# Editing an antibody Fv against a Chitinophagaceae DUF4488 domain-containing protein

The surface that this antibody Fv covers on its target, a DUF4488 domain-containing protein from Chitinophagaceae, consists mostly of β-strands and adjoining loops, where hydrophobic side chains lie among polar and charged ones. All structures and changes in binding described here are computational predictions, untested by experiment.

Target sequence: MKRLVIHGFLLLASVTYGYNAGAQKIKISAKNFEGMWQVSMQKNMLKGINGTNDKFTPPRNRDFKVFDANGNFMHFFYMNDRYVQLSRGKIKITSDSTYTEELDKHIGVPPSVKEGHVVFKFLDDDTFLMNWTLNGANGEEIYERVK

Starting Fv: VH: QVQLQESGAELVRPGASVKLSCKASGYTFTSYLINWVKQRPGQGLEWIGNINPAFGNTNYNQKFKDKATLTVDKSSNTAYIQLSSPTSEDSAVYYCTRWGLYFDYWGQGTTLTVSA VL: DIQLTQSPALMSASPGEKVTMTCSASSSVVALYWYQQKPRSSPKPWIYLASKLVSGVPARFSGSGSGTSYSLTISSMEAEDAATYYCQQDLISSSTFGGGTKLELK

Predicted starting complex, target first:
Amino acid sequence: MKRLVIHGFLLLASVTYGYNAGAQKIKISAKNFEGMWQVSMQKNMLKGINGTNDKFTPPRNRDFKVFDANGNFMHFFYMNDRYVQLSRGKIKITSDSTYTEELDKHIGVPPSVKEGHVVFKFLDDDTFLMNWTLNGANGEEIYERVK
Amino acid sequence: QVQLQESGAELVRPGASVKLSCKASGYTFTSYLINWVKQRPGQGLEWIGNINPAFGNTNYNQKFKDKATLTVDKSSNTAYIQLSSPTSEDSAVYYCTRWGLYFDYWGQGTTLTVSA
Amino acid sequence: DIQLTQSPALMSASPGEKVTMTCSASSSVVALYWYQQKPRSSPKPWIYLASKLVSGVPARFSGSGSGTSYSLTISSMEAEDAATYYCQQDLISSSTFGGGTKLELK
């Protein structure tokens, strides 16, 4: 009876130890995204296959994304003297170059679409490149931190 | 440790479809893009395309759009490139590489020879 | 698609010489990288975001440039620097390599 309790304690410690051994640490966190960002350049938001389109161009509308330190976000743009919320939710950082968006609210997509997929690359602390996929649409954008 | 282990050298006849593999270990496979790069003997590097293992979506260099098909098997942490209707122009070393801030880990390369 | 032209295609340098090679783009580059490749080996990441050295790269290497014009410089050639160097633009949806500059030890 006493030996079983001791073995259970040792097994728990061994599992924790083995689980963390050799794992590569993700350096990017939600804090890297914290703040307000605007799209400075974009290309082909509606094309399913990229790589054939020419250039980044300035966005037609002022397009913003805001994150808190925990990865909660709101995505909106400014048009006709008002803000239009496009989506909100929470990100889950899955690597140093990917995160998923668990969508809480969104417009322009079916309610069954619950998740967006983002590949990103920081160019510096205040600039990142993003490629997003949502409901079959794909786009690539450059975000700059609003100062 | 992060490792990308590619399949062994292949010798095929023209027209016989071929599928090369890249097995990933030491990291969460679904969290990083896999890119494929071609290098013919004595020539430079050519980007073929990439795949997001989490969702299967792909991007292709237009040059390879009708030649290469990228797939993944999440259960075995393996990425694949399938080459359709190979010709002697497809004889090359094919690298898989992990995408992040840069292409940080590369497989050892698979030599494909397409013989007459 | 962007085109990257590296010059020269082939060059030689003696130990101690300053080496400079160039990468010219057909349009402005968003993100520029350099890779080193030795014979029978996979490419190695070398310089990222035009000017930042990958961990372990000797300090004699530097990268510079913006827009359509980029360079890799070795301040003092060492025998181990003999290799082929490739520049790259890497967007998430596409990537392009330059043709390479082969650097030989004289």

Numbering is sequential along each chain. At the start, light-chain Ile92 lies against target Val119, Phe120, Leu129, Met130 and Asn131, while light-chain Tyr33 and Asp90 hold target Lys121. Heavy-chain Ser31 and Tyr32 cover target Thr94 and Ser95. Each design is made from, and compared with, the working design, the best up to that point.

## Design 1: heavy-chain Phe55Asn and Trp99Glu, light-chain Val30Met and Ile92Trp

These four edits rank lower than the starting Fv, which remains the working design. The variant cannot be placed reliably, so its contacts are unknown. Tryptophan may be too bulky for the site of light-chain Ile92, and glutamate removes the heavy-chain ring that lies against target Ser97, Val119 and Lys121. No single edit can be blamed.

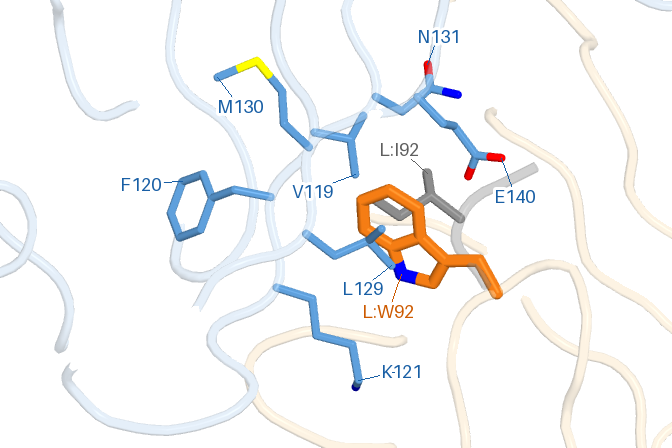
Light-chain Ile92Trp is shown near target Val119, Phe120 and Leu129, with the old side chain gray, the new one orange and target residues blue. The close-ups each come from a single predicted structure, whose polar contacts are dashed; the description keeps to bonds found in a majority of the models.

## Design 2: heavy-chain Leu33Val and Asn57Tyr

Leu33Val with Asn57Tyr gives a predicted gain, and both enter the working design. In CDR-H1, valine keeps leucine's contact with target Val119. In CDR-H2, Asn57 only grazes target Thr133, whereas tyrosine reaches target Lys47 and Asn138 and hydrogen-bonds to the latter. Elsewhere, heavy-chain Leu101 meets target Asp96, and light-chain Leu91 leaves target Phe56. Tyrosine's reach is a plausible cause of the gain, although the edits are not tested separately.

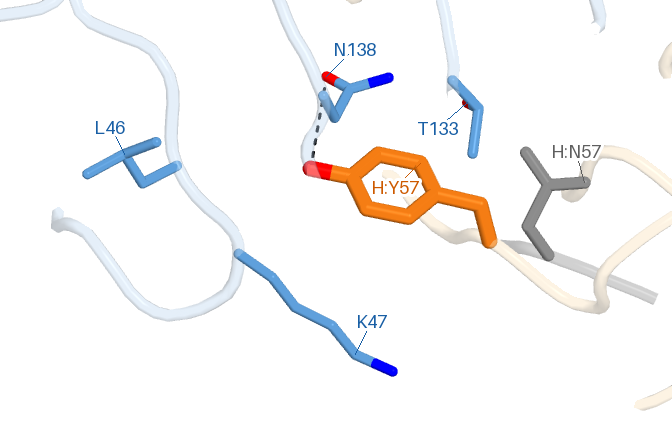
Heavy-chain Asn57Tyr is shown with target Lys47, Thr133 and Asn138.

## Design 3: heavy-chain Val33Ile and Phe55Leu, light-chain Ile92Leu and Ser93Pro

This combination brings a large predicted loss and is dropped. No dependable model of the complex emerges. In CDR-L3, proline lacks the hydroxyl with which Ser93 bonds to target Lys43 and Glu140, and it may distort the loop. The other three edits reshape hydrophobic contacts and could also contribute.

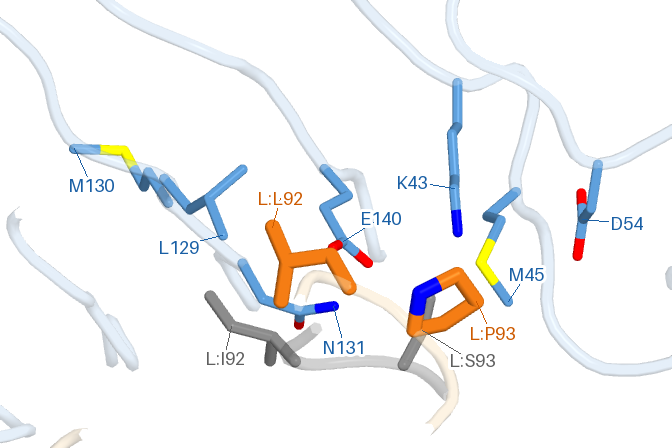
Light-chain Ile92Leu and Ser93Pro are overlaid on the earlier pose, near target Lys43, Leu129 and Glu140.

## Design 4: heavy-chain Tyr57Val, light-chain Leu49Phe

With Tyr57Val and Leu49Phe the Fv ranks far lower, and neither edit is kept. Its placement is uncertain. Valine is probably too short to replace tyrosine against target Lys47 and Asn138, and its side chain cannot hydrogen-bond. In CDR-L2, phenylalanine may fit target Leu123 less well than leucine does.

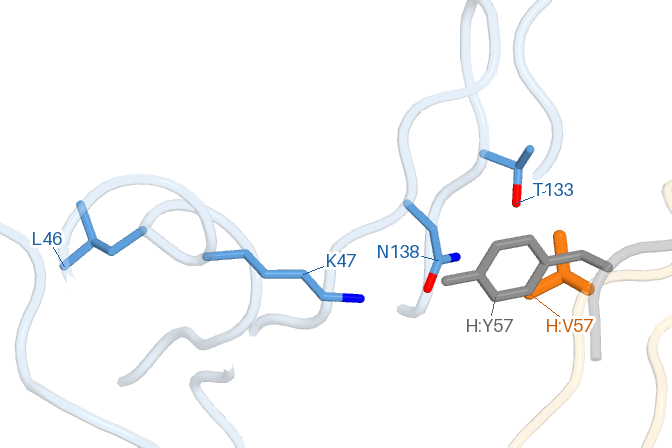
Heavy-chain Tyr57Val is shown with target Lys47, Thr133 and Asn138.

## Design 5: heavy-chain Phe55Asn, light-chain Ile92Asp

Phe55Asn with Ile92Asp ranks far lower, leaving the working design unchanged. The new contacts cannot be modelled with confidence. Aspartate would bring a charge against target Val119, Phe120 and Leu129, where shedding its water is probably costly. The heavy-chain ring beside target His117 and Thr133 is removed too, so the cause is not isolated.

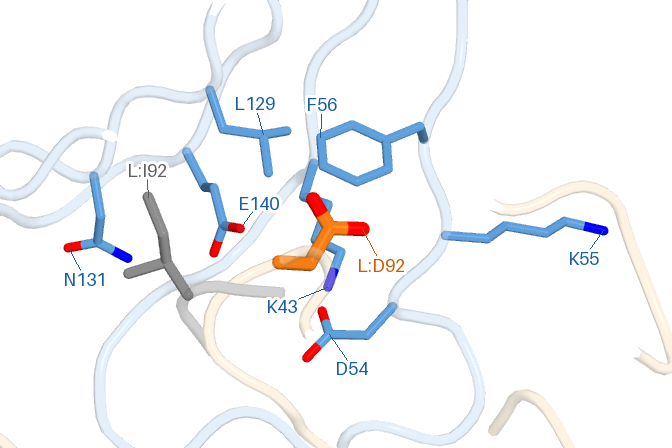
Light-chain Ile92Asp is overlaid on the earlier pose, near target Leu129, Asn131 and Glu140.

## Design 6: heavy-chain Ala54Ser, Tyr57Leu and Leu101His, light-chain Leu49Phe

A large predicted loss follows these edits, and they are discarded. Without a trustworthy pose, only the old contacts offer clues. Heavy-chain position 57 again loses the group that bonds to target Asn138, and the leucines against target Asp96 and Leu123 both give way to rings. Heavy-chain Ala54 only brushes target His117 and has little contact to lose.

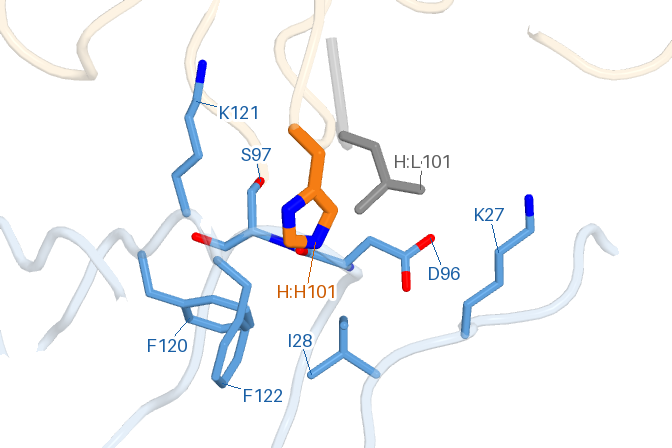
Heavy-chain Leu101His is overlaid on the earlier pose, near target Asp96, Ser97 and Lys121.

## Design 7: heavy-chain Tyr32Gln and Leu101Glu, light-chain Val30Ala and Leu49Trp

Together these edits rank far lower and are set aside. How the variant sits is unresolved. Glutamate in CDR-H3 could repel target Asp96. Light-chain Val30 and Leu49 both touch target Leu123 in the working design, and shrinking one while enlarging the other may spoil that fit.

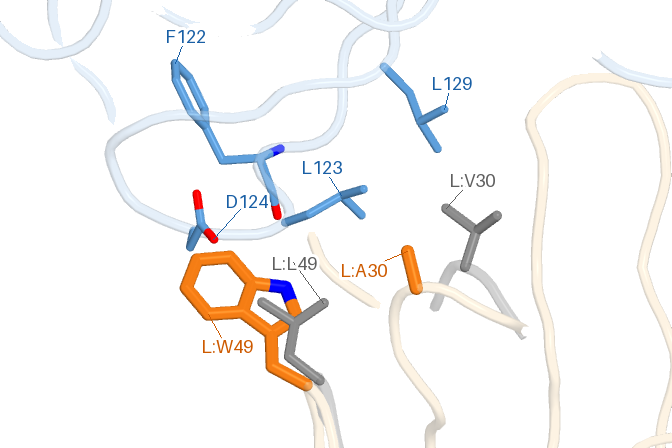
Light-chain Leu49Trp and Val30Ala are overlaid on the earlier pose, near target Phe122, Leu123 and Leu129.

## Design 8: light-chain Val30Thr

Val30Thr leaves the ranking about the same and is not adopted. Valine in CDR-L1 rests against target Leu123, while the similarly shaped but more polar threonine only skims it. This small loss of hydrophobic contact appears to be tolerated.

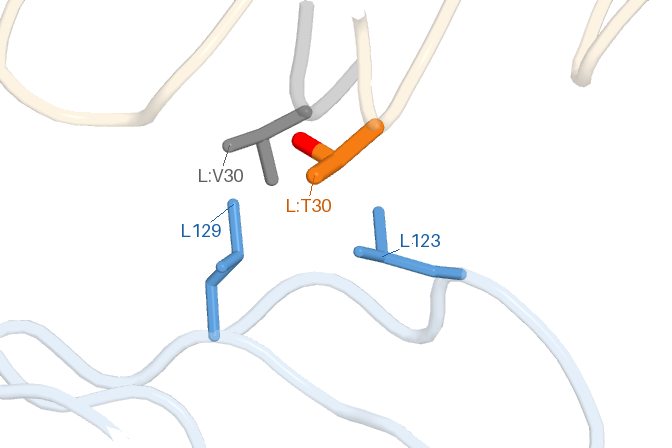
Light-chain Val30Thr is shown with target Leu123 and Leu129.

## Design 9: heavy-chain Tyr32Arg

Tyr32Arg yields a large predicted gain and joins the working design. Its own contacts do not explain this: tyrosine lies against target Ser95, whereas arginine hardly reaches target Ser97.

The pose shifts, however. Heavy-chain Tyr57 gains contact with target His117 and Thr133, including a hydrogen bond to the histidine. Heavy-chain Ser31 loses packing against target Thr94 and a backbone bond to target Thr98, and heavy-chain Phe55 leaves target Thr133. The benefit may come from this reseating.

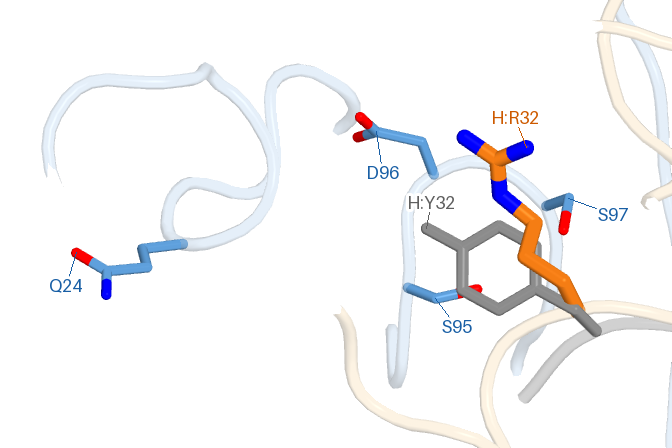
Heavy-chain Tyr32Arg is shown with target Ser95, Asp96 and Ser97.

## Design 10: heavy-chain Arg32Tyr and Trp99Leu

Arg32Tyr with Trp99Leu ranks about level, so the working design keeps its arginine and tryptophan. Tyrosine returns to target Ser95, and the heavy-chain contact changes just described reverse. In CDR-H3, leucine gives up tryptophan's packing against target Ser97, Val119 and Lys121 and makes a backbone hydrogen bond to that serine.

This variant differs from design 2 only by Trp99Leu, yet it matches design 9. That indirectly favors leucine when heavy-chain Tyr32 is present, for reasons the contacts do not reveal.

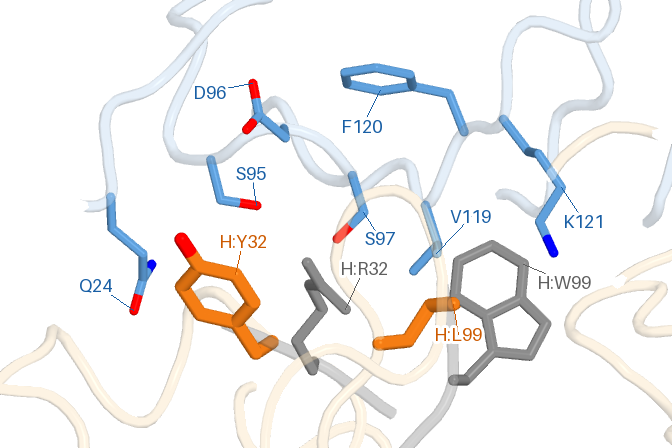
Heavy-chain Trp99Leu and Arg32Tyr are shown with target Ser95, Ser97, Val119 and Lys121.

## Design 11: heavy-chain Arg32Tyr, Phe55Asn and Trp99Leu, light-chain Val30Ile

This set ranks higher and becomes the working design. The pose shifts, with heavy-chain Tyr32 and Leu99 making the same contacts as in design 10. Heavy-chain Asn55 preserves phenylalanine's contact with target His117, while heavy-chain Tyr57 leaves that residue. Light-chain Ile30 keeps valine's current contacts with target Phe56 and Ile142 and adds target Leu123.

Comparison with design 10 points to Phe55Asn, Val30Ile or both, and isoleucine's extra carbon may fill the hydrophobic patch better. Because Phe55Asn is accommodated here, the losses in designs 1 and 5 more probably involve its companion edits.

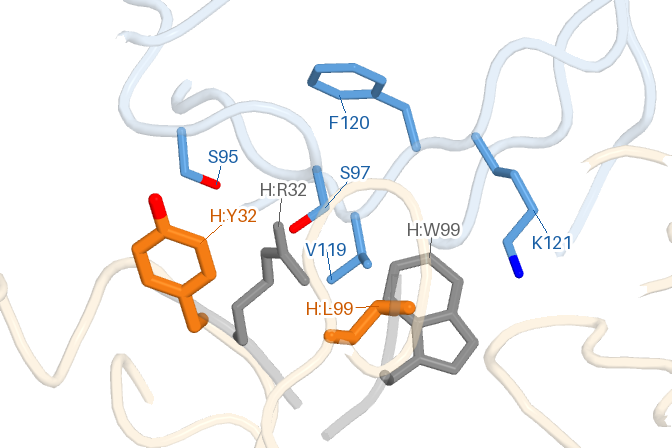
Heavy-chain Trp99Leu and Arg32Tyr are shown with target Ser95, Ser97, Phe120 and Lys121.

## Design 12: heavy-chain Ser31Asn and Tyr32Asp, light-chain Tyr33Thr and Ser93Asp

These edits produce a large predicted loss, and none is retained. Heavy-chain Asn31 keeps serine's contacts, and heavy-chain Asp32 trades packing for a hydrogen bond with target Ser95. Light-chain Thr33 loses both the packing and the hydrogen bond that tyrosine offers target Lys121. Light-chain Asp93 forms a salt bridge with target Lys43 but puts a negative charge beside target Glu140, whereas neutral serine bonds to both. The light-chain edits therefore seem the likelier causes.

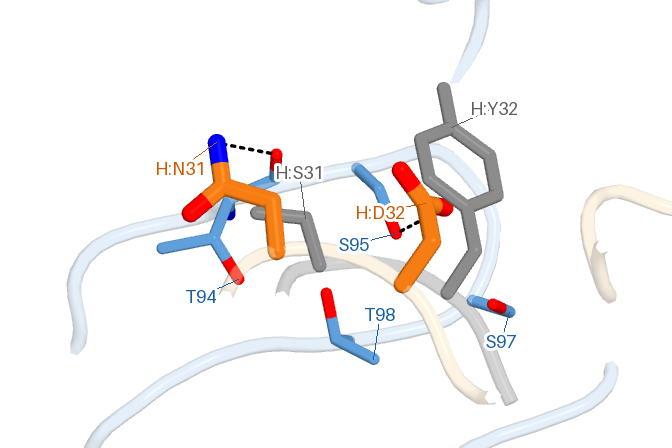
Heavy-chain Ser31Asn and Tyr32Asp are shown with target Thr94, Ser95 and Thr98.

## Design 13: heavy-chain Asn59Leu

Asn59Leu makes no appreciable difference to the ranking and is not carried forward. Asparagine at this CDR-H2 position has no persistent target contact, and leucine only grazes target Asn131 and Asn138. The position seems peripheral.

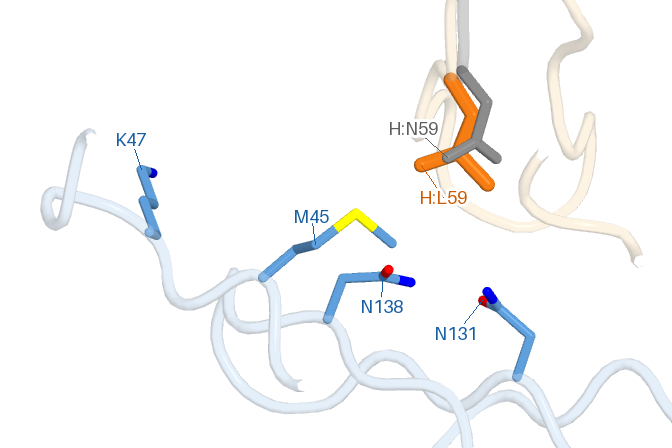
Heavy-chain Asn59Leu is shown with target Asn131 and Asn138.

## Design 14: light-chain Ile30Arg, Tyr33Met, Leu49Ala and Ile92Asp

The Fv carrying these edits ranks far lower, and the working design stands. No reliable bound arrangement is predicted. Charges replace both isoleucines facing the hydrophobic surface, methionine lacks the hydroxyl that bonds to target Lys121, and alanine probably falls short of target Leu123. Any of these could contribute.

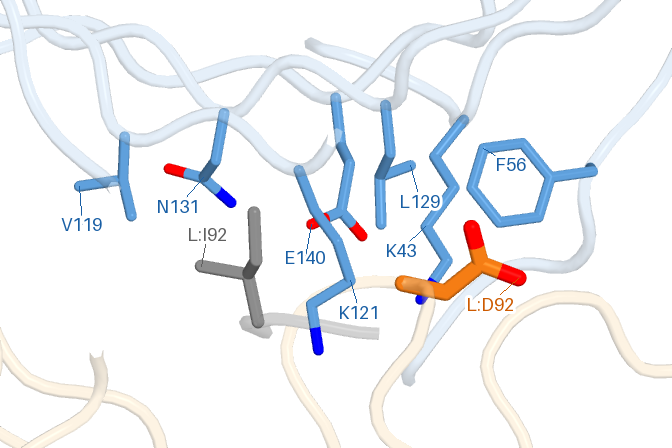
Light-chain Ile92Asp is overlaid on the earlier pose, near target Val119, Leu129 and Glu140.

## Design 15: heavy-chain Ser31Pro and Val33Tyr

Ser31Pro with Val33Tyr gives a large predicted loss, and neither is kept. Proline touches target Thr98 but forfeits serine's hydrogen bonds to target Thr94, Ser95 and Thr98. Tyrosine retains contact with target Val119 and adds a hydrogen bond to target Asn131. Elsewhere, heavy-chain Asn55, heavy-chain Leu99 and light-chain Ile30 lose contacts with target His117, Ser97 and Leu123, respectively. The missing bonds, tyrosine's bulk or both may be responsible.

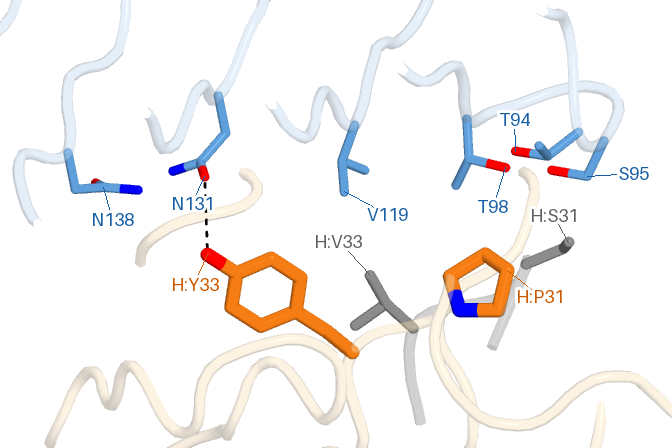
Heavy-chain Ser31Pro and Val33Tyr are shown with target Thr94, Thr98, Val119 and Asn131.

## The final Fv: heavy-chain Leu33Val, Phe55Asn, Asn57Tyr and Trp99Leu, light-chain Val30Ile

Design 11 is the best overall. It ranks far higher than the starting Fv, and its interface is predicted with confidence.

Final Fv: VH: QVQLQESGAELVRPGASVKLSCKASGYTFTSYVINWVKQRPGQGLEWIGNINPANGYTNYNQKFKDKATLTVDKSSNTAYIQLSSPTSEDSAVYYCTRLGLYFDYWGQGTTLTVSA VL: DIQLTQSPALMSASPGEKVTMTCSASSSVIALYWYQQKPRSSPKPWIYLASKLVSGVPARFSGSGSGTSYSLTISSMEAEDAATYYCQQDLISSSTFGGGTKLELK

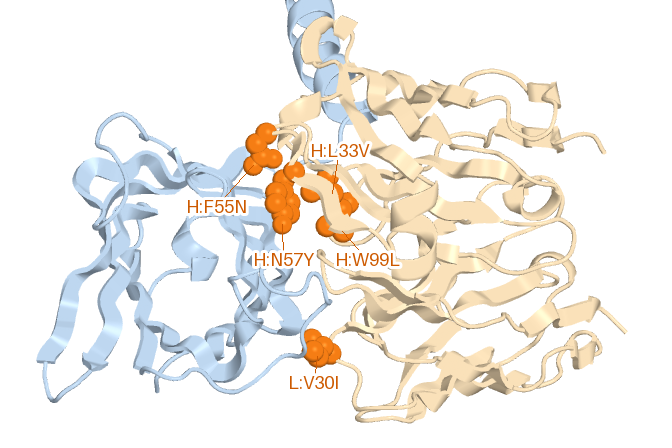
The final complex is shown with the target pale blue, the binder pale orange and the side chains that differ from the start as orange spheres.

## What the predictions favor

On the light chain, the predictions favor aliphatic side chains over the target's hydrophobic surface: Ile92 against target Val119, Phe120 and Leu129, Ile30 against target Phe56, Leu123 and Ile142, and Leu49 against target Leu123. Light-chain Tyr33 and Asp90 give target Lys121 a hydrogen-bonding ring and an opposite charge, while small, neutral light-chain Ser93 suits the paired charges of target Lys43 and Glu140.

On the heavy chain, they favor a hydrogen-bonding Ser31 beside target Thr94, a compact Val33 on target Val119, and Tyr57 reaching target Asn138. Heavy-chain positions 32 and 99 do about equally well as arginine with tryptophan or as tyrosine with leucine.

The predictions disfavor designs with charge or great bulk at light-chain position 92, large rings at light-chain 49, aspartate or proline at light-chain 93, proline at heavy-chain 31, or loss of tyrosine at light-chain 33 or heavy-chain 57. Each of these warnings comes from combined edits, so its individual weight is uncertain.